The starting design was a nanobody that lay against one flank of its target, a DUF3088 domain-containing protein from Alphaproteobacteria, using framework residues as well as all three CDRs. Structures and effects on binding were all computed, and none was measured.

Target: MNATQDRLFLLKQGFESPDYPGQRFFCWHCALLDGLLLTYPELTRKLSVERIEWSGPRKKIIALVGENNQSLPLLLLPQGETSVHQTGVFDGRSFISDKDAILQLLAERHGFPRLFPG

Starting nanobody: QVQLVESGGGLVQAGGSLRLSCAASGSISSILFAGWYRQAPGKQRELVAAIDSDGSTNYADSVKGRFTISRDNAKNTVYLQMNSLKPGDTAVYYCNLILKLSSRRGRYWGQGTQVTVSS

This is the structural model for those sequences.
């Protein structure tokens, strides 16, 4: 349990949808973040990463940030911490549900490279 | 074009009250997130209070019980009621809104309003 770490939740890649039987998909926002994590494993020392199944309802996510905030990627800040990049709050906890805002937080708090402008 | 207008700051004696307002102008469908942040000289900007679209709120420990965030969706305005003010509350206060426009959303910052609490 890493209650003192930023917690990054990513969609597990290679998921299937009932609307497209037999086909496998990926989420490009989550795949981008997976690429950074793979490239800079040394920068994940204070970052907890968990992969979430595509299918709903996403009970763990709902319990953390509410029914209306189930989208991934999601970054949950430790209890009592905040960020200028946060996009929401649920039950006293701050979170970021925007890929670009997550990238900014990763650069500032964890030392990941910044997105190249352009 | 969206603009945020902050008002309500100023000089107040310790123990006093102020009400900050942040009004968003433009073609706005809704407020998705609102936060009041503050920055004192030499310090990093910190969240003071936030309210989400479902009404969930969060407050910095240093202001709990003294500050209240609220919003008026009809007026696209967010408020920070600040009671029992202390000299340590002296800072520039910024509103930050995530707004839903017609087909997109955006994050907007106010220009900042000075709050000075004298002992």
């Amino acid at each position: 349990m890493n209650a003192t770490q930023d917690r990054l939740f990513l969609l597990k890649q290679g998921f299937e949808s009932p609307d497209y039987p037999g086909q496998r998909f990926f989420c490009w926002h989550c795949a981008l973040l997976d690429g950074l994590l793979l490239t800079y494993p040394e920068l994940t020392r204070k970052l907890s990463v968990e992969r979430i199944e595509w299918s709903g309802p996403r009970k763990k996510i709902i319990a953390l940030v509410g029914e209306n905030n189930q989208s991934l990627p999601l970054l949950l800040l430790p209890q009592g911490e905040t960020s200028v990049h946060q996009t929401g709050v649920f039950d006293g906890r701050s979170f970021i549900s925007d890929k670009d805002a997550i990238l900014q937080l990763l650069a500032e708090r964890h030392g990941f490279p910044r997105l190249f402008p352009g | 074009q969206v603009q945020l207008v902050e008002s309500g700051g100023g000089l107040v004696q310790a123990g006093g009250s102020l009400r900050l307002s942040c009004a968003a102008s433009g073609s706005i469908s809704s407020i998705l997130f609102a936060g009041w942040y503050r920055q004192a000289p030499g310090k990093q900007r910190e969240l003071v209070a936030a309210i989400d679209s479902d009404g969930s709120t969060n407050y910095a420990d240093s202001v709990k019980g003294r500050f209240t965030i609220s919003r008026d969706n009809a007026k696209n305005t967010v408020y920070l009621q600040m009671n029992s003010l202390k000299p340590g509350d002296t800072a520039v206060y910024y509103c930050n809104l995530i707004l839903k426009l017609s087909s997109r959303r955006g994050r907007y910052w106010g220009q900042g309003t000075q709050v000075t609490v004298s002992s």

Numbering runs sequentially along each chain and follows no antibody scheme. The nanobody's framework cradled a target loop: Y37, R45 and W109 surrounded target V84, Y37 hydrogen-bonded to the S83 backbone, and L47 rested on T82. Further along, the target chain becomes a strand, T87 to F90. F33 of CDR1 covered target Q86, T87 and G88, while D52, S56 and N58 of CDR2 gathered around target V89. From CDR3, I98 met target T87, and R107 hydrogen-bonded to the backbone of target V84, H85 and Q86. This design was the first baseline, and each variant was made from and compared with the baseline of the moment.

A50F, in CDR2, was predicted to weaken binding sharply. The alanine had only grazed target V89, and with phenylalanine there the nanobody could not be placed reliably. There was probably too little room for a ring.

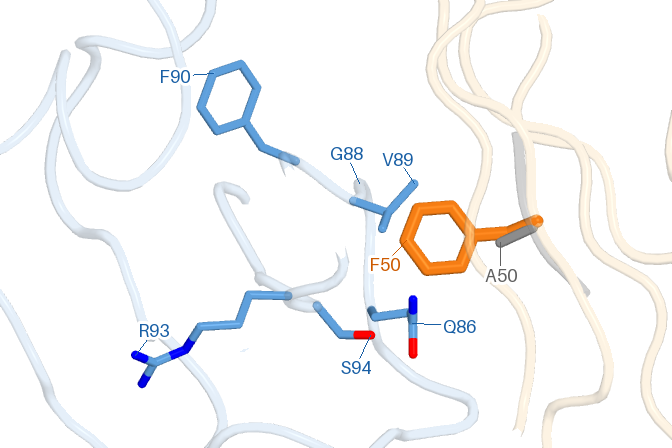
A50F laid onto the earlier pose near target G88, V89 and S94, with the old side chain gray, the new one orange and target residues blue. Dashes in these pictures mark polar contacts in a single prediction; some don't hold up in repeat predictions, and the text doesn't count them.

D52L, also in CDR2, scored far below the baseline. The aspartate had lain against target G88 and V89 and hydrogen-bonded to the V89 backbone. Leucine is similar in size but cannot make that bond, which may be why no dependable pose emerged.

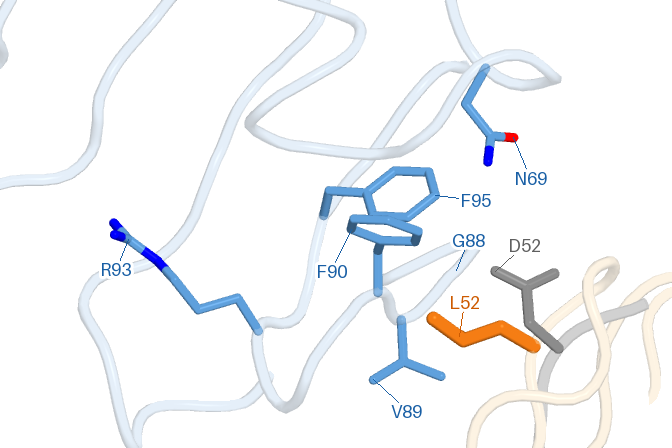
D52L laid onto the earlier pose, beside target G88, V89 and F90.

With D52N the modelled interface improved, and this became the baseline. Asparagine kept the bond to the target V89 backbone, although the packing at this position loosened, F33 lost touch with target Q86, and N58 gave up a hydrogen bond to target S94. The contacts therefore did not explain the gain. Possibly a neutral amide was cheaper to bury against the strand than a charged carboxylate.

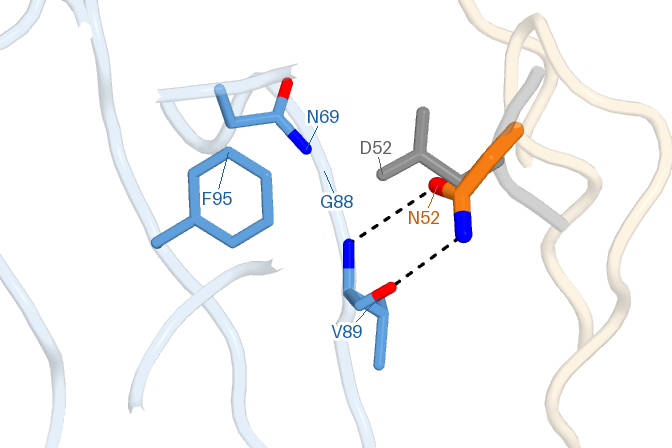
D52N with target N69, G88, V89 and F95.

R105H and R107N, made together in CDR3, were predicted to bind much worse. R105 had only brushed target S97 and D98, whereas R107 had held the backbone from target V84 to Q86. The variant had no convincing pose. Both replacements shorten the reach and remove positive charge, but their effects could not be separated.

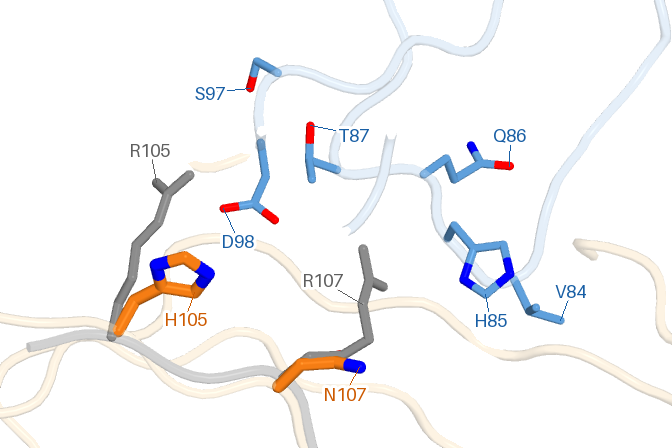
R105H and R107N laid onto the earlier pose, near target V84 to T87, S97 and D98.

R107L alone underperformed in silico. Leucine traded the arginine's backbone hydrogen bonds for packing against target S83 and V84, and the whole nanobody shifted. L47 picked up target V89 and G92, but Y37 lost its hold on target S83 and V84, and F33 slid off T87 while gaining V89. The arginine's long polar side chain seemed to help keep the two proteins in register.

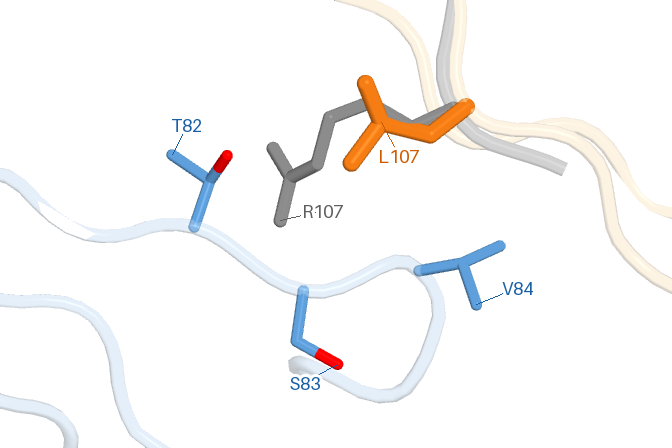
R107L with target T82, S83 and V84, the old binder laid onto the new pose.

I98F, in CDR3, was predicted to strengthen binding and was carried forward. Isoleucine had reached only target T87, while the ring spanned both T87 and D98, plausibly filling space that had been left open. Its neighbours adjusted too. F33 regained target Q86, and R107 exchanged its bonds to the H85 and Q86 backbone for packing on A101 and a hydrogen bond to Q104, both in a target helix.

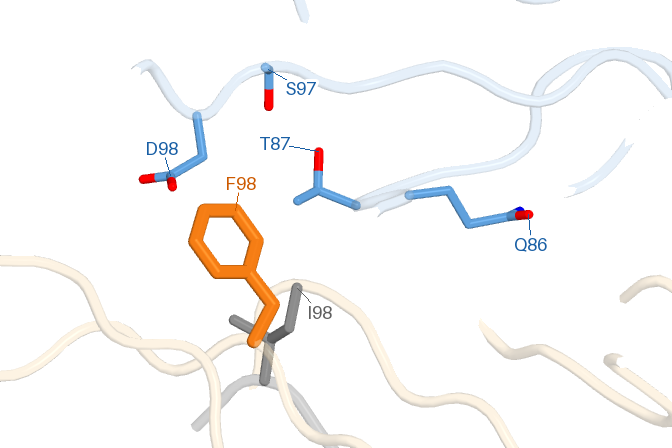
I98F among target Q86, T87, S97 and D98.

Under N52L the modelled interface deteriorated badly. Leucine leaned on target G88, but the bond to the V89 backbone was gone. In CDR3, R105 formed a salt bridge with target D98, and R107 left the helix for its earlier backbone partners, yet these did not compensate. As with D52L, the likely cost was covering a backbone polar group without giving it a partner.

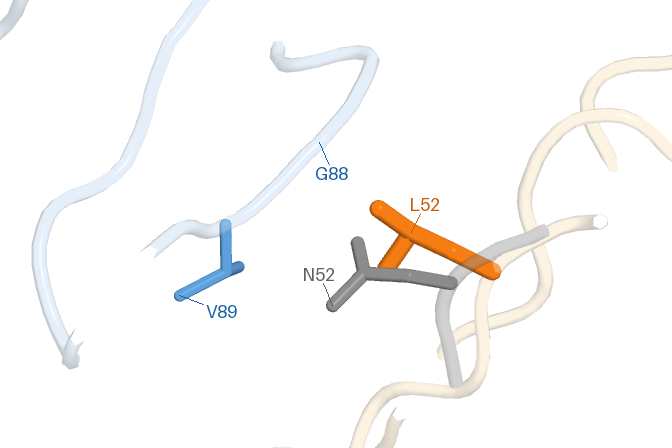
N52L against target G88 and V89.

The CDR3 pair N96G and F98L scored far below the baseline. N96 had been in marginal contact with target V84 and Q86, and F98 had bridged T87 and D98. With both changed, the complex was too uncertain to read. Glycine may have loosened the base of the loop, or leucine may have filled the ring's space poorly, and neither could be singled out.

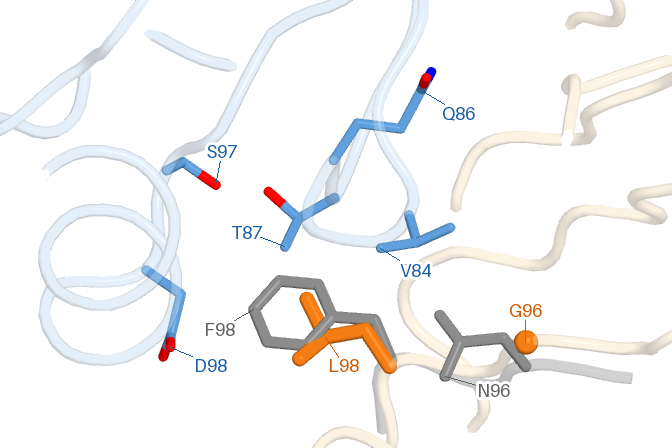
N96G and F98L with target V84, Q86, T87, S97 and D98.

F98S was predicted to weaken binding severely, and it gave no trustworthy pose. Serine is much too small to cover target T87 and D98 as the ring had, so the variant probably left a hollow in the interface.

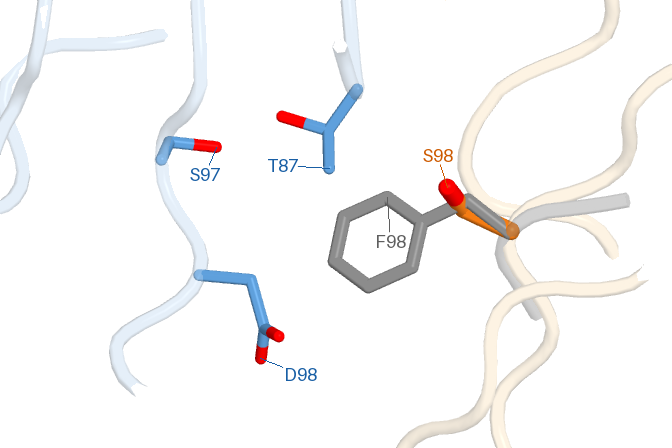
F98S near target T87, S97 and D98.

N52F fell far short of the baseline in silico, again without a reliable placement. Phenylalanine could not replace the asparagine's bond to the target V89 backbone, and it added bulk beside the strand. A larger nonpolar surface appeared to be no substitute for that polar contact.

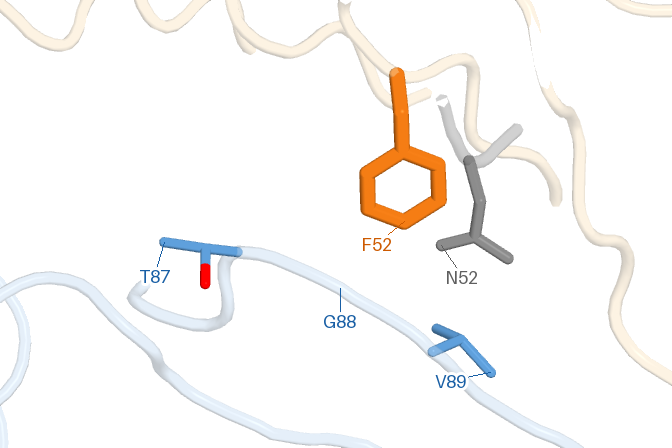
N52F alongside target T87, G88 and V89.

F33Y, in CDR1, was predicted to bind better and became the baseline. By then the phenylalanine had been covering target Q86 through V89. Tyrosine gave up V89 but stayed over Q86, T87 and G88 and added a hydrogen bond to Q86, while R107 picked up packing on T87. A ring suits glycine, whose lack of a side chain leaves a flat surface, and the hydroxyl probably helped by engaging the polar edge of that patch.

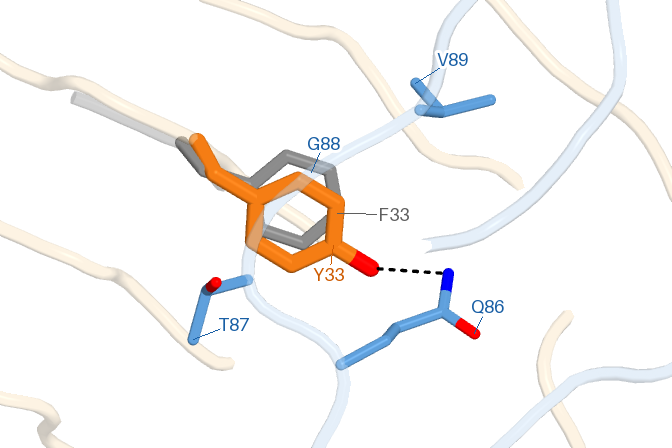
F33Y over target Q86, T87, G88 and V89.

N96V, at the base of CDR3, scored well below the baseline. The asparagine's light contact with target V84 and Q86 gave way to no consistent contact, and R107 moved from target T87 and A101 to H85. So small a direct loss hardly accounted for so large a drop. N96 may instead have supported the arrangement of CDR3, an idea also compatible with the earlier variant containing N96G.

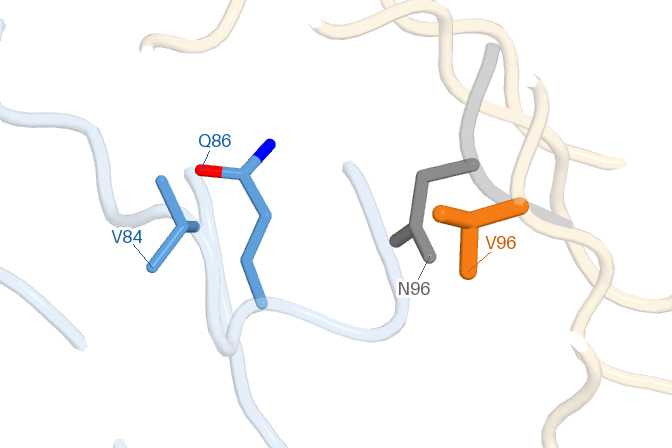
N96V near target V84 and Q86.

With F98N the modelled interface deteriorated steeply, and no credible pose remained. An amide might in principle pair with target T87 or D98, but like serine it lacks the ring's broad face. Taken with the advantage of phenylalanine over isoleucine, this suggested that the site rewarded nonpolar bulk despite its polar surroundings.

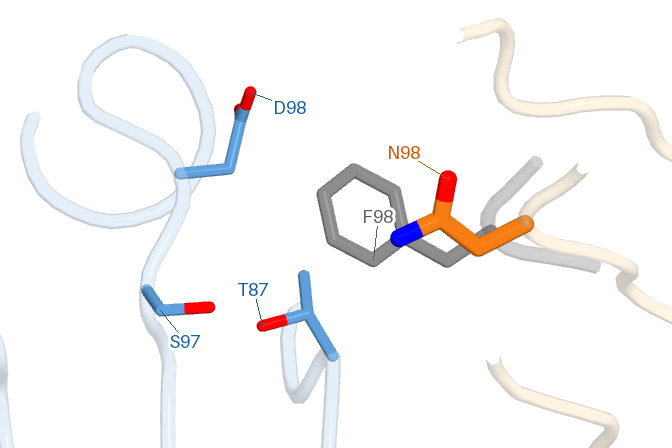
F98N facing target T87, S97 and D98.

S56W and N58L, together in CDR2, outperformed the baseline in silico, and both were kept. Serine had only skimmed target V89, F90 and D91, whereas tryptophan packed against all three. Leucine retained the contacts that asparagine had made with target V89 and G92, now with a nonpolar side chain. Better burial of the hydrophobic V89 and F90 patch was a reasonable explanation, although the gain belonged to the pair and could not be assigned to either mutation.

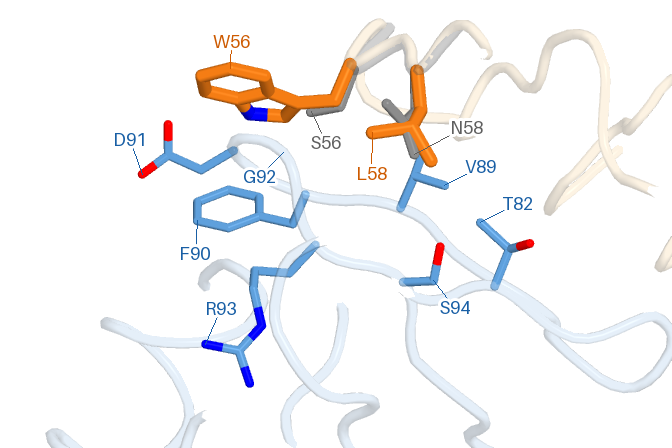
S56W and N58L around target V89, F90, D91 and G92.

D54L, in the same loop, was predicted to bind far worse. The aspartate had made glancing contact with target N68, N69 and F90, and leucine kept only a faint touch on N68. Both N52 and W56 lost their packing on target V89, while R107 gained H85. Aspartate often stabilizes tight turns, so the mutation may have disturbed the shape of CDR2 and unseated its neighbours.

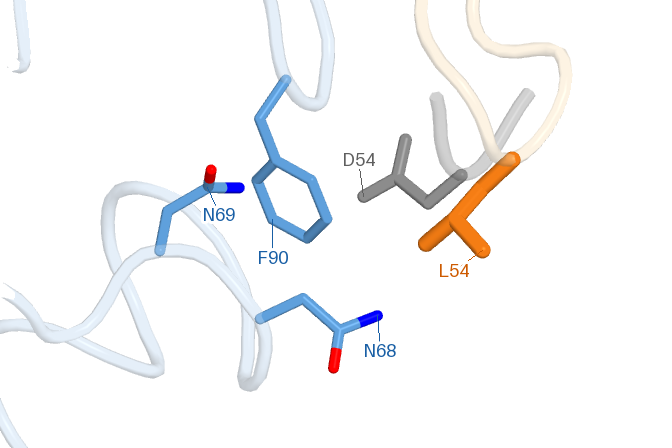
D54L beside target N68, N69 and F90.

N52L combined with T57M, also in CDR2, scored far below the baseline and could not be positioned with confidence. N52 had both packed against target V89 and bonded to its backbone, while T57 had scarcely reached it. Leucine at 52 had already been costly alone, so it could account for the result, and the effect of the methionine remained unknown.

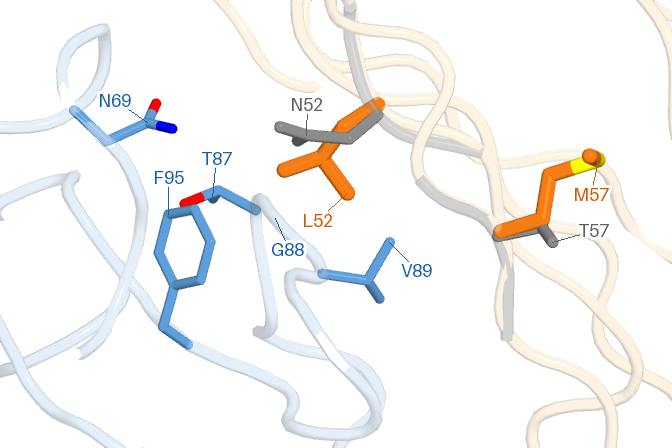
N52L and T57M laid onto the earlier pose, near target T87, G88 and V89.

R105S, in CDR3, was predicted to weaken binding. The arginine had been only fleetingly in touch with target S97, and serine made no lasting contact. Elsewhere R45 lost target V84, A50 lost V89 and R107 lost T87, although N52 gained G88 and R107 bonded to the V84 and H85 backbone. The cause was unclear from these contacts, but a positive charge near target D98 may have helped, which would also fit the variant containing R105H.

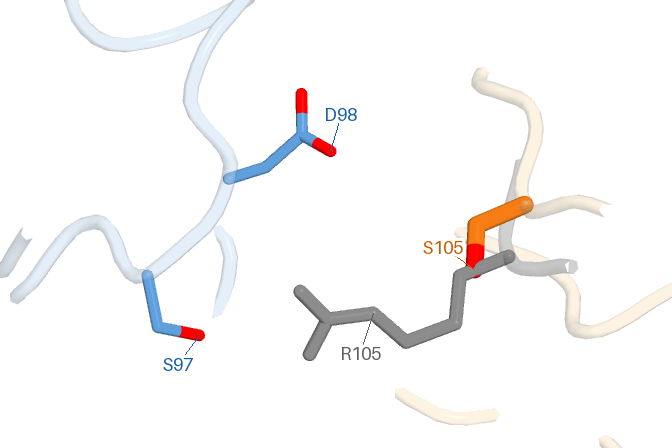
R105S near target S97 and D98.

The best design overall carried F33Y, D52N, S56W, N58L and I98F. It was predicted to bind far better than the starting nanobody, and its interface was modelled with confidence.

Final nanobody: QVQLVESGGGLVQAGGSLRLSCAASGSISSILYAGWYRQAPGKQRELVAAINSDGWTLYADSVKGRFTISRDNAKNTVYLQMNSLKPGDTAVYYCNLFLKLSSRRGRYWGQGTQVTVSS

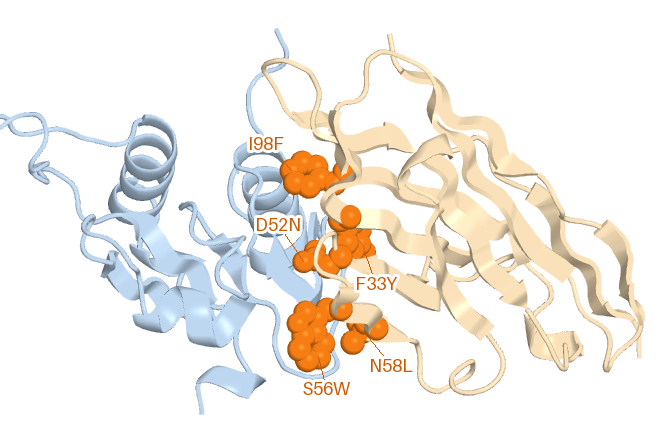
The final complex, with the target pale blue, the nanobody pale orange and side chains that differ from the start as orange spheres.

The predictions favored a binder that covered the target from Q86 to G92 with large side chains while still satisfying its backbone. That meant tyrosine at nanobody position 33, lying over target Q86 to G88 and bonding to Q86, and phenylalanine at 98, spanning target T87 and D98. Tryptophan at 56 and leucine at 58 were favored as a pair around target V89. Position 52 called for a small polar partner for the V89 backbone, with asparagine preferred to aspartate, and 107 for a long hydrogen-bonding arginine, which ended up against target T87, A101 and Q104. Framework Y37, R45, L47 and W109 held the target's T82 to V84 loop, though alternatives to them were not tested.

The predictions disfavored a bulky ring at nanobody position 50, hydrophobic residues at 52, small polar residues at 98 and leucine at 107. They also favored leaving D54, N96 and R105 in place, even though each made little direct contact with the target.